The target is the tRNA/rRNA methyltransferase SpoU type domain-containing protein from Thermanaerothrix daxensis.

Target sequence: MLDNLRSAYNVGSIFRIADACGVSPLYLGGITPLPTHPGVKKTALGAEETLPWSYTPNSVKLAQTLKHEGYFLLGVETAGNARSLFDLEKISLSQPVTIVVGNEIAGIDPGLQHLCDTLVWIPMRGYKRSLNVAVAFGIVAYFLRYLTRGTLPEDIDEGSARG

Starting minibinder sequence: NDRRYDFLENMPPDKNMEFFMMFKRKMRRKMREKMKEKGGPLTADDIKKIAREVLEEVIEEMAEIMEELMKKEEGEEGQ

Co-folded model of the target and the binder:
Amino acid sequence: MLDNLRSAYNVGSIFRIADACGVSPLYLGGITPLPTHPGVKKTALGAEETLPWSYTPNSVKLAQTLKHEGYFLLGVETAGNARSLFDLEKISLSQPVTIVVGNEIAGIDPGLQHLCDTLVWIPMRGYKRSLNVAVAFGIVAYFLRYLTRGTLPEDIDEGSARG
Amino acid sequence: NDRRYDFLENMPPDKNMEFFMMFKRKMRRKMREKMKEKGGPLTADDIKKIAREVLEEVIEEMAEIMEELMKKEEGEEGQ
């Protein structure tokens, strides 16, 4: 779930990364640029045509619906009120996961943060910078894929022989 | 210093993808090596340790790449 992202280029990057990680669908909320935006098309490079996505004007309402459907909402926050991604336990790994990312400056809307089952940040040892939101999304998505499903390299570009 | 890591917040879109793909490639390699070493599936702790190591490696390698690009561009402009 992309909550009020500002940058079309970040959105396009997220489409490509989600496609590479097997994350779908993408939910685009509030002011988030849509795939029809030239900046998204320029950076998504066709991923916006193959990866399922939908728009919601209200990310909070969508989050409530997803929780009712049994999704675990994991928010990616760059502020220091979140727990380390690398300290995540194998709790609730029986549930499907929705990854929530927010505005590049303001972060995740407080109402949406409250609905998240957990908030994580990516430890940047000795670095005083936060990661770009698209990169942060990719690290979280890829890490969770192996943490929740064990060690299967099925989404590795080795290519099941699907010629 | 802090300037060395300024790129983390303001990477061009192609560098965002390079960062992520490097992380993915290193994760896959280290996970395969660890599974081979222990002869079985990885635990959550194995994955966490590998992910932390890989992230640090990717940050340093990307920092070197960005520094070399800046030096090359400055040299070319100065000529």
């Amino acid at each position: 779930m992309l909550d009020n992202l500002r940058s079309a280029y970040n959105v396009g990057s997220i489409f490509r990364i989600a496609d590479a990680c097997g994350v779908s669908p993408l939910y685009l909320g509030g002011i988030t640029p849509l795939p029809t935006h030239p900046g998204v098309k320029k950076t998504a490079l066709g991923a916006e045509e193959t990866l399922p996505w939908s728009y919601t004007p209200n990310s909070v309402k969508l989050a409530q619906t997803l929780k009712h459907e049994g999704y675990f909402l994991l928010g990616v926050e760059t502020a220091g009120n979140a727990r380390s991604l690398f300290d995540l336990e194998k709790i609730s790994l029986s549930q499907p996961v929705t990854i929530v990312v927010g505005n590049e400056i303001a972060g995740i809307d407080p109402g949406l943060q409250h609905l998240c089952d957990t908030l994580v940040w990516i430890p940047m040892r000795g670095y005083k910078r936060s990661l770009n939101v698209a990169v942060a999304f990719g690290i979280v998505a890829y890490f969770l894929r192996y943490l929740t499903r064990g060690t299967l390299p099925e989404d590795i570009d080795e290519g099941s022989a699907r010629g | 210093n802090d300037r060395r890591y300024d790129f983390l917040e303001n990477m061009p879109p192609d560098k965002n993808m390079e960062f992520f793909m490097m992380f993915k490639r290193k994760m896959r390699r280290k996970m395969r090596e660890k599974m081979k070493e222990k002869g079985g599936p990885l635990t959550a702790d194995d994955i966490k340790k590998i992910a932390r190591e890989v992230l640090e490696e990717v940050i340093e390698e990307m920092a070197e790449i960005m520094e070399e690009l800046m030096k090359k561009e400055e040299g070319e402009e100065g000529q």

Nothing here was measured: every structure and outcome is a computed prediction.

## Trial 1: Asn16Ala

Binder Asn16, in helix 2, hydrogen-bonds to target Asn132 and lies against Val135. Would Asn16Ala give a better binder than the starting design?

Prediction: Yes, a better binder, and it becomes the working design. Alanine only grazes those residues, while binder Met11 gains contact with target Val135. This spot may suit a nonpolar side chain better than an amide.

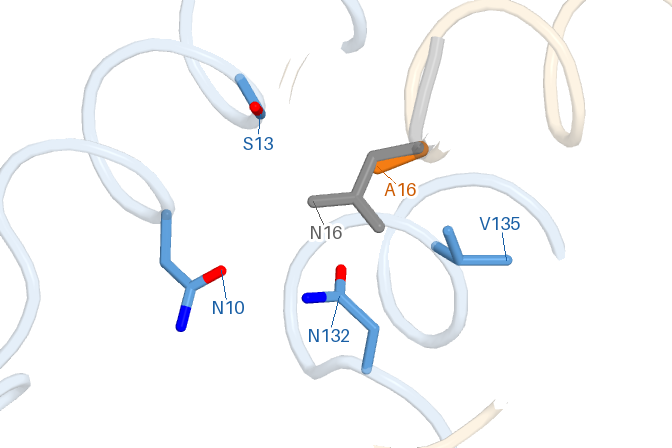
Asn16Ala beside target Asn132 and Val135, with the old side chain gray, the new one orange and target residues blue. Throughout, dashed lines are the polar contacts of just the one model drawn; the description keeps to bonds found in a majority of the models.

## Trial 2: Phe19Trp + Ala44Phe + Leu55Ile

Binder Phe19 touches target Val135, Ala44 grazes Leu147, and Leu55 rests on Phe86. Would this variant be a stronger or a weaker candidate?

Prediction: Much weaker, it seems. Trp19 adds target Ile139, Phe44 reaches Leu88 through Lys90 and Phe143, and Ile55 adds Ile122. The larger rings may crowd the interface, but no single replacement can be blamed.

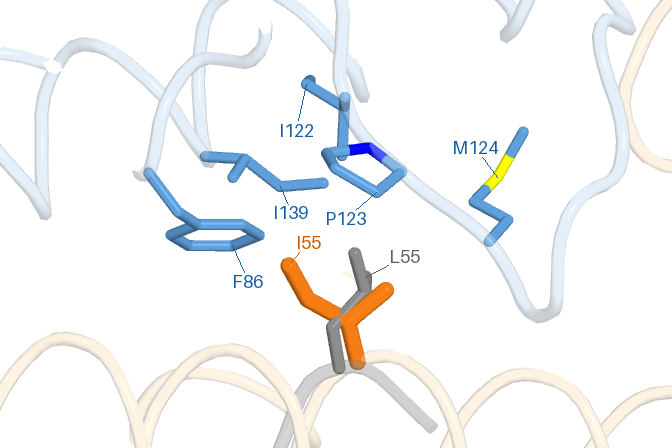
Leu55Ile near target Phe86 and Ile122.

## Trial 3: Met17Phe

Binder Met17 lies against target Arg16 and Ile17. Would one anticipate weaker binding with Met17Phe?

Prediction: No, comparable binding is anticipated, and methionine stays. The ring touches the same two residues, so either hydrophobic side chain seems adequate.

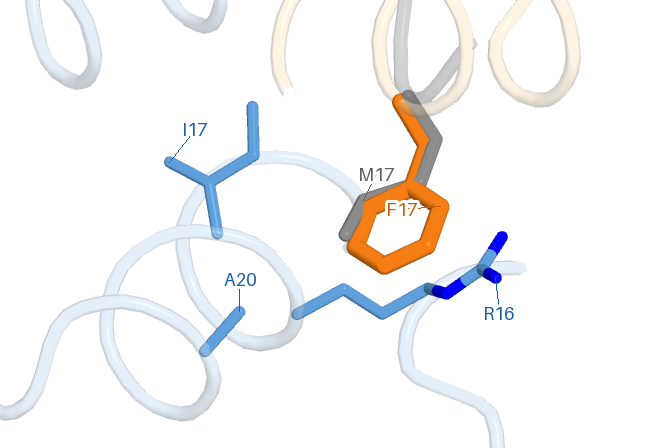
Met17Phe beside target Arg16 and Ile17.

## Trial 4: Ala16Ile

Binder Ala16 makes only glancing contact with target Asn132 and Val135. How does binding shift, if at all, with Ala16Ile?

Prediction: It shifts upward, and Ile16 joins the working design. It nestles against target Ile17 and Val135, while binder Phe20 gains Val135 and Ile139. The branched hydrocarbon probably fills space that alanine leaves empty.

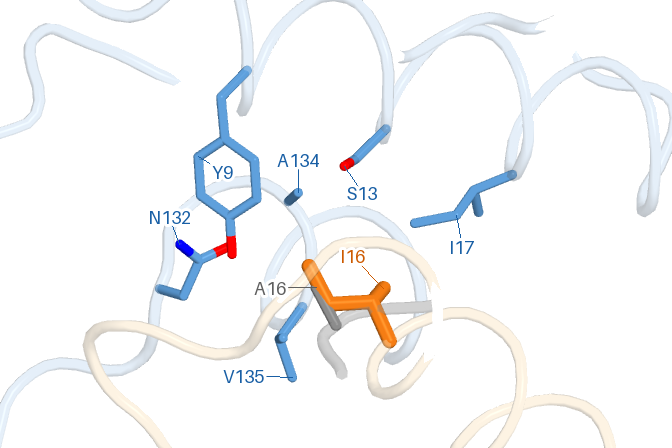
Ala16Ile among target Ser13, Ile17 and Val135.

## Trial 5: Glu9Gln + Met17Phe + Met27Phe

Binder Glu9 touches target Ser130 and has a backbone hydrogen bond to Asn132; Met17 touches Arg16, and Met27 touches Tyr146. Do these replacements weaken the binder?

Prediction: Yes, a weaker binder. Gln9 hydrogen-bonds to target Ser130, Phe17 adds Ile17, and Phe27 adds Tyr142 and Phe143. However, binder Phe20 loses target Val135 and Ile139, and Phe23 trades Tyr142 for Ile139. Met17Phe alone was neutral earlier, so crowding by Phe27 is plausible, though unproven.

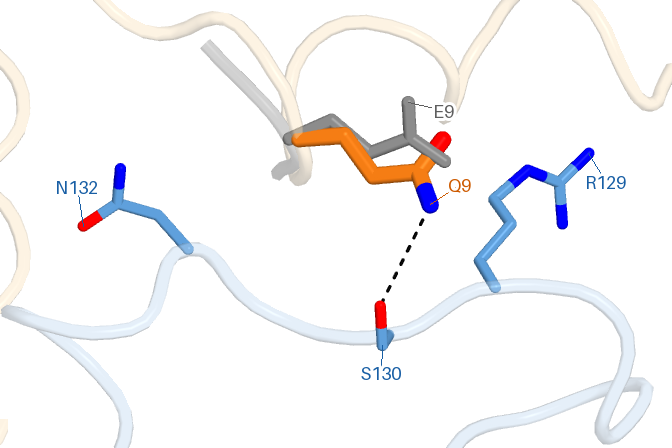
Glu9Gln near target Ser130 and Asn132.

## Trial 6: Asp2Ser + Glu9Gln + Phe20Val + Ala44Lys

Binder Asp2 has no lasting contact, Glu9 meets target Ser130 and Asn132, and Ala44 grazes Leu147. Phe20 covers target Ile17, Val135, Gly138, Ile139 and Tyr142. Would this set improve on the working design?

Prediction: Yes, a better binder, and all four carry forward. Ser2 brushes target Arg129, Gln9 rests against it, and Lys44 reaches Leu93 and Leu147. Val20 keeps every partner except Ile139, and binder Ile16 gains target Ser13 and Asn132. The smaller valine may let helix 2 settle, but the credit belongs to the set.

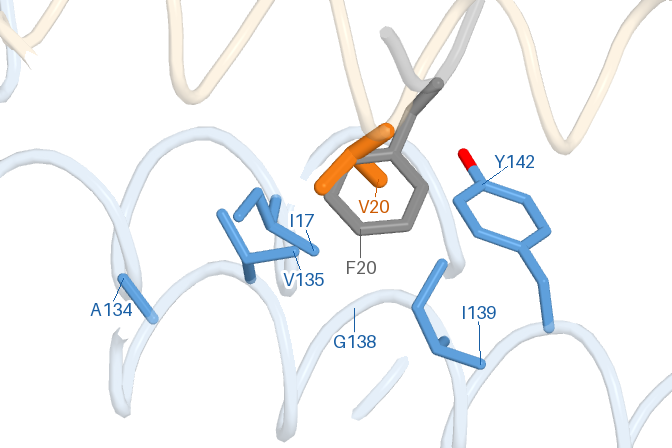
Phe20Val among target Ile17, Val135, Gly138 and Tyr142.

## Trial 7: Ala51Ile

Binder Ala51, in helix 3, faces target Phe86 and Phe143. Would Ala51Ile make a stronger or a weaker candidate?

Prediction: Weaker, it seems. Isoleucine touches the same rings, while binder Phe19, Val20 and Met21 each lose a contact. Its bulk may prop the binder away from the target.

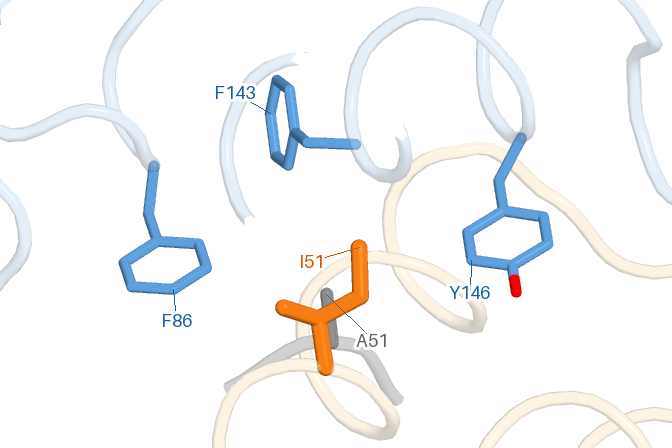
Ala51Ile facing target Phe86 and Phe143.

## Trial 8: Ser2Thr + Leu8Met + Ile16Leu

Binder Ser2 brushes target Arg129. Leu8 lies on target Met124 and Leu131 and shares a backbone hydrogen bond with Asn132, while Ile16 touches Ser13, Asn132, Ala134 and Val135. Should one expect this variant to bind less well?

Prediction: Yes, weaker binding is expected. Thr2 has no lasting contact, Met8 adds target Tyr127 but loses the backbone bond, and Leu16 loses Ser13 and Ala134. Either of the last two losses could matter.

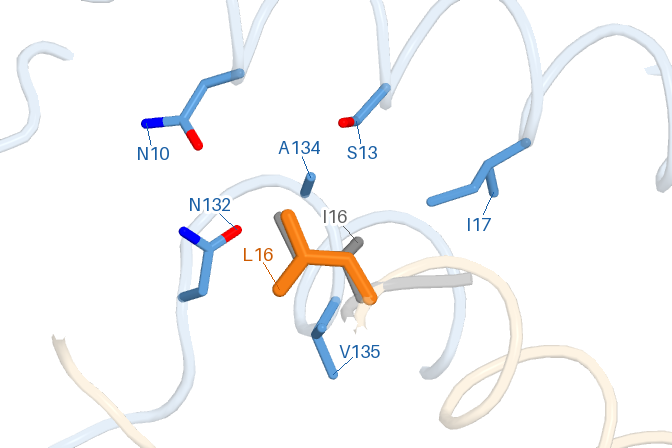
Ile16Leu near target Ser13, Asn132, Ala134 and Val135.

## Trial 9: Lys24Asp + Lys48Ser + Glu56Asp

Binder Lys24 touches target Tyr142, and Glu56 touches Arg125. Lys48 lies across target Phe86 and Phe143 and hydrogen-bonds to the Leu88 backbone. Which way, if any, does binding shift?

Prediction: Upward, and all three enter the working design. Asp24 hydrogen-bonds to target Tyr146, Ser48 to Glu89, and Asp56 to the Arg125 backbone. Short polar side chains may form these bonds with little loss of flexibility, though their separate contributions are unknown. The gain comes despite binder Asp6 losing its salt bridge with target Arg129.

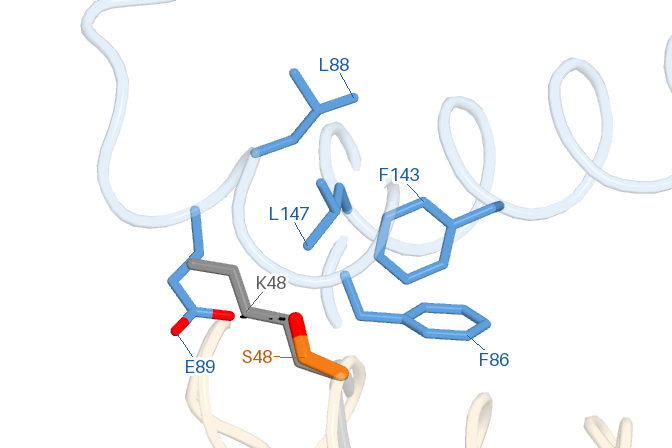
Lys48Ser near target Phe86, Glu89 and Phe143.

## Trial 10: Met21Glu + Asp24Arg + Lys44Gln + Met62Phe

Binder Met21 and Asp24 touch target Tyr142, with Asp24 also bonded to Tyr146. Lys44 meets target Glu89 and Leu147, and Met62 has no lasting contact. Does this combination weaken binding?

Prediction: Yes, it does. Gln44 keeps both partners and Phe62 finds none. Arg24 exchanges the hydrogen bond for a salt bridge with target Glu158, while Glu21 leaves Tyr142 and sits near that same negative charge. Repulsion and the lost bond may both contribute.

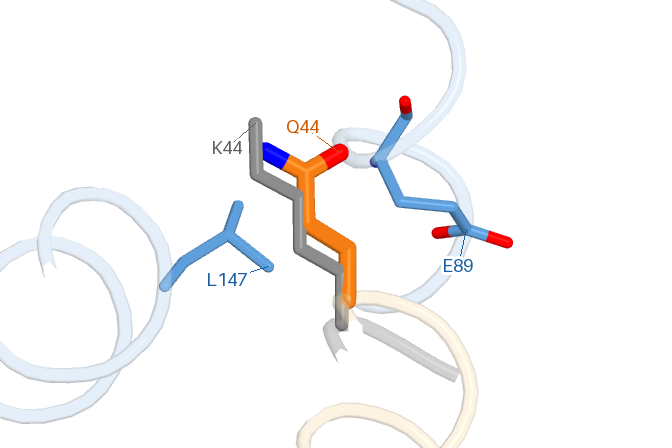
Lys44Gln beside target Glu89 and Leu147.

## Trial 11: Leu42Tyr

Binder Leu42, in the loop before helix 3, only grazes target Gly150. Would Leu42Tyr give a better binder?

Prediction: No, a far worse one. Tyr42 makes no lasting contact, the binder shifts on the target, and binder Leu8 loses target Met124. Leucine's slight contact does not explain this; perhaps it supports the binder's own fold.

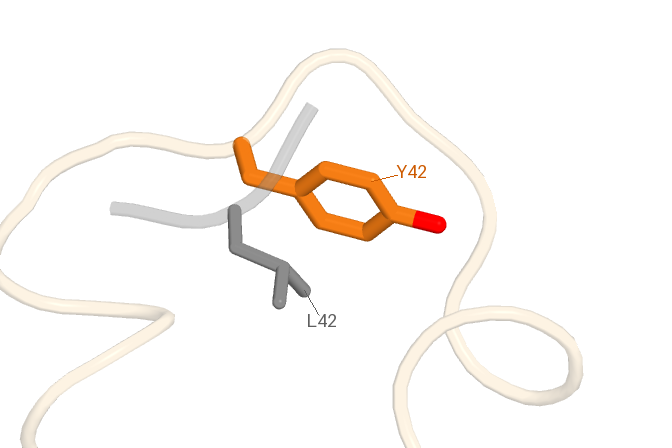
Leu42Tyr, with the old binder overlaid on the new pose and no target residue near enough to draw.

## Trial 12: Gln9Met

Binder Gln9, in helix 1, rests on target Ser130. Would Gln9Met be a stronger or a weaker candidate?

Prediction: Neither; it seems equivalent, and glutamine stays. Methionine keeps the same contact, suggesting that the amide is dispensable.

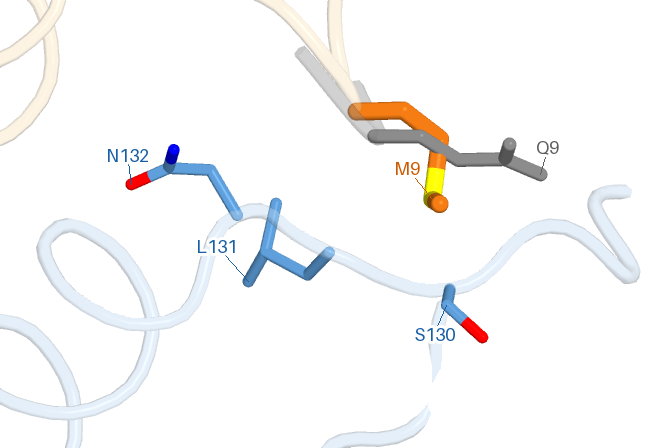
Gln9Met beside target Ser130.

## Trial 13: Leu42Asn + Ala51Leu + Arg52Met

Binder Leu42 grazes target Gly150, Ala51 faces Phe86 and Phe143, and Arg52 lies on Phe86. Would one anticipate weaker binding from this variant?

Prediction: Yes, far weaker. Asn42 loses contact, Leu51 trades target Phe86 for Tyr146 and Leu147, and Met52 adds Glu89 and Phe143. The binder moves, pulling its Leu8 off target Met124 and Leu131. This echoes the previous loss of Leu42, although the other replacements may contribute.

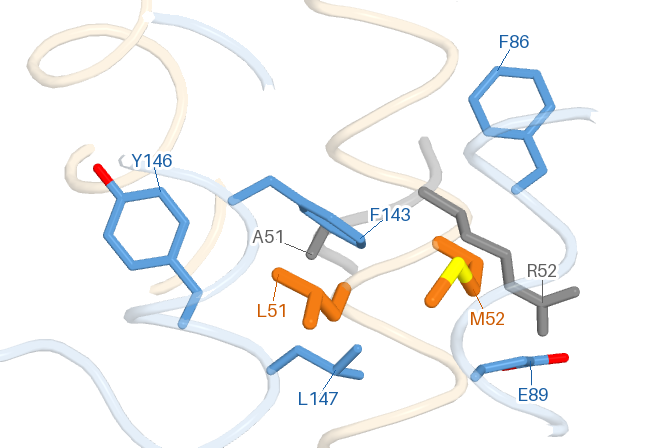
Arg52Met + Ala51Leu near target Phe86, Phe143 and Tyr146, with the old binder overlaid on the new pose.

## Trial 14: Ala51Leu

Binder Ala51 sits against target Phe86 and Phe143. How does binding shift, if at all, with Ala51Leu alone?

Prediction: It shifts downward. Leucine adds target Leu85, but binder Lys44 loses Leu147. As with isoleucine, there seems to be too little room. The drop is smaller than in trial 13, so Leu51 alone does not account for that result.

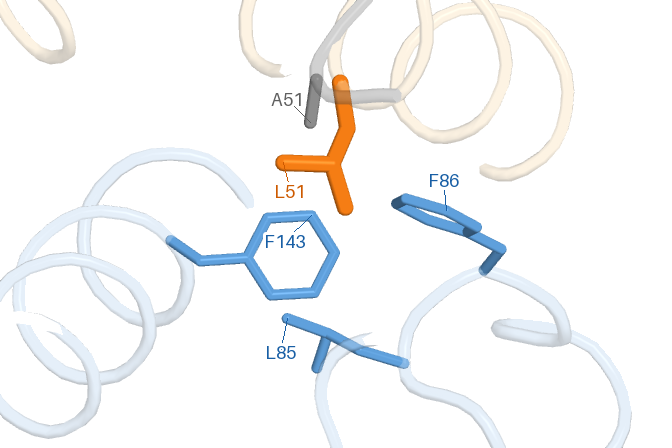
Ala51Leu beside target Leu85, Phe86 and Phe143.

## Trial 15: Ile16Leu

Binder Ile16 touches target Ser13, Asn132, Ala134 and Val135. Does Ile16Leu by itself weaken the binder?

Prediction: Yes, a weaker binder. Leucine again loses target Ser13 and Ala134, and binder Met11 loses Val135. The two side chains are isomers, so shape probably matters: isoleucine branches closer to the backbone.

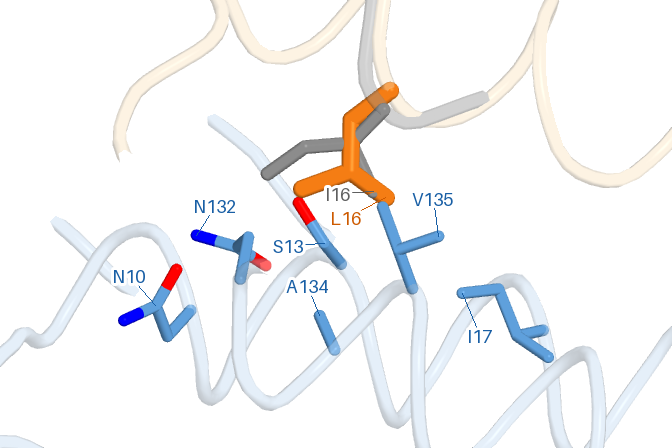
Ile16Leu among target Ser13, Asn132, Ala134 and Val135.

## Trial 16: Leu8Lys + Met11Glu + Ala51Val

Binder Leu8 meets target Met124, Leu131 and the Asn132 backbone; Met11 touches Val135, and Ala51 faces Phe86 and Phe143. Would this set give a better binder?

Prediction: No, a far worse one. Val51 keeps both rings, but Lys8 and Glu11 lose steady contact and the binder shifts position. Charges probably suit this hydrophobic patch poorly, and extra bulk at 51 may add to the cost.

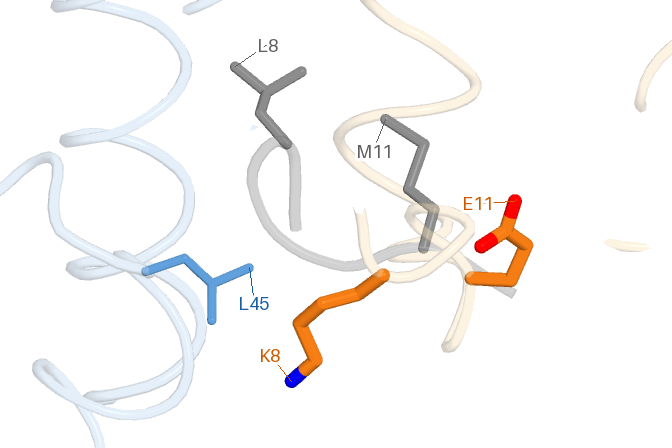
Leu8Lys + Met11Glu with target Leu45, the old binder overlaid on the new pose.

## Trial 17: Arg52Phe

Binder Arg52 lies on target Phe86. Would Arg52Phe be a stronger or a weaker candidate?

Prediction: Neither; it seems equivalent, and arginine stays. The ring adds target Pro123 and Arg125, while binder Leu8 loses Met124 and Leu55 loses Ile139. Gains and losses may cancel.

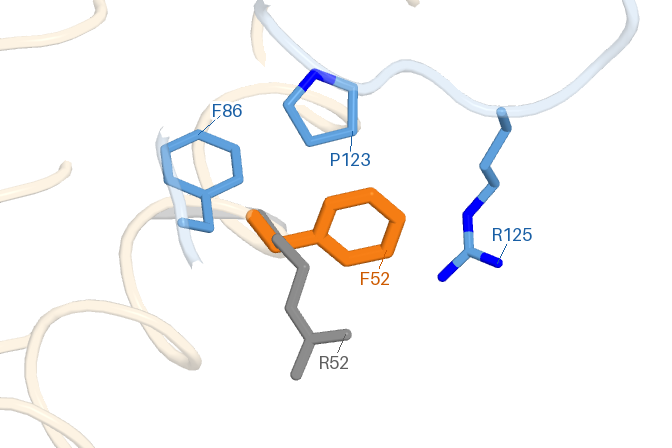
Arg52Phe beside target Phe86, Pro123 and Arg125.

## Trial 18: Leu8Phe + Asp24Gln + Ile47Thr

Binder Leu8 meets target Met124, Leu131 and Asn132; Asp24 touches Tyr142 and bonds to Tyr146; Ile47 lies on Tyr146 and Leu147. Should one expect this variant to bind less well?

Prediction: Yes, weaker binding is expected. Phe8 and Thr47 keep their partners, but Gln24 loses the hydrogen bond, and binder Asp56 and Glu60 lose their bonds to target Arg125. Those losses, or threonine's smaller nonpolar surface, may be responsible.

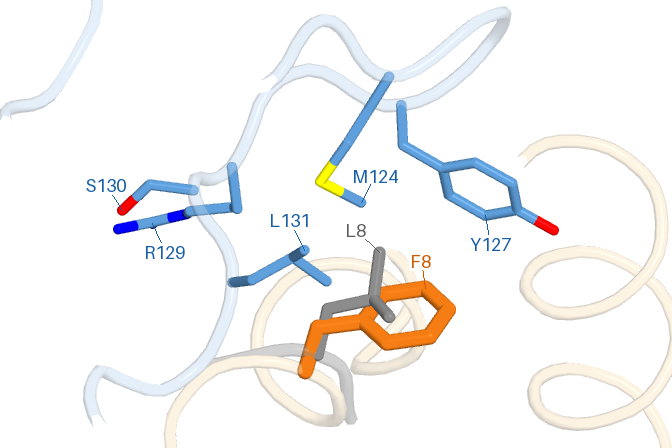
Leu8Phe beside target Met124 and Leu131.

## What this target wants

The best design is the one from trial 9, predicted to bind far better than the start, with a confidently modelled interface. It carries Asp2Ser + Glu9Gln + Asn16Ile + Phe20Val + Lys24Asp + Ala44Lys + Lys48Ser + Glu56Asp.

Final sequence: NSRRYDFLQNMPPDKIMEFVMMFDRKMRRKMREKMKEKGGPLTKDDISKIAREVLDEVIEEMAEIMEELMKKEEGEEGQ

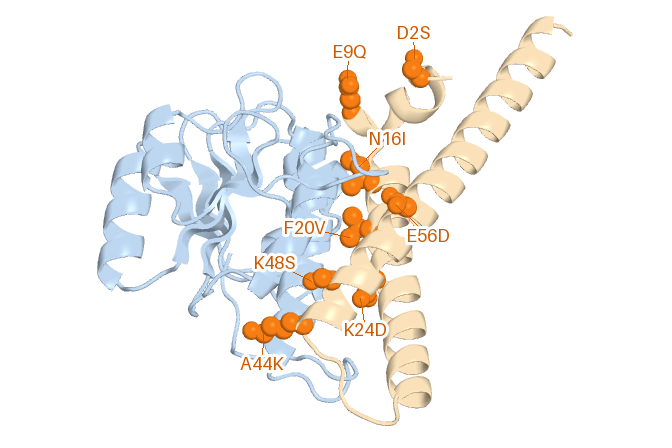
The final complex, with the target pale blue, the binder pale orange and side chains that differ from the start as orange spheres.

The predictions favor a closely fitted hydrophobic face. Binder Ile16, Phe19, Val20, Phe23 and Met27 follow the target helix from Ala134 to Tyr146, with isoleucine the best residue tried at 16. Binder Leu8 and Met11 cover target Met124, Leu131 and Val135, while Ile47, a small Ala51 and Leu55 meet Phe86, Phe143 and Leu147.

Around this face, the predictions favor short hydrogen-bonding side chains at binder positions 24, 48 and 56, supported as a group. Positions 9, 17 and 52 each tolerate the alternative tried alone. They disfavor enlarging Ala51, putting leucine at 16, replacing Leu42 and, on evidence from combined replacements, placing charges at 8 and 11 or an acid at 21.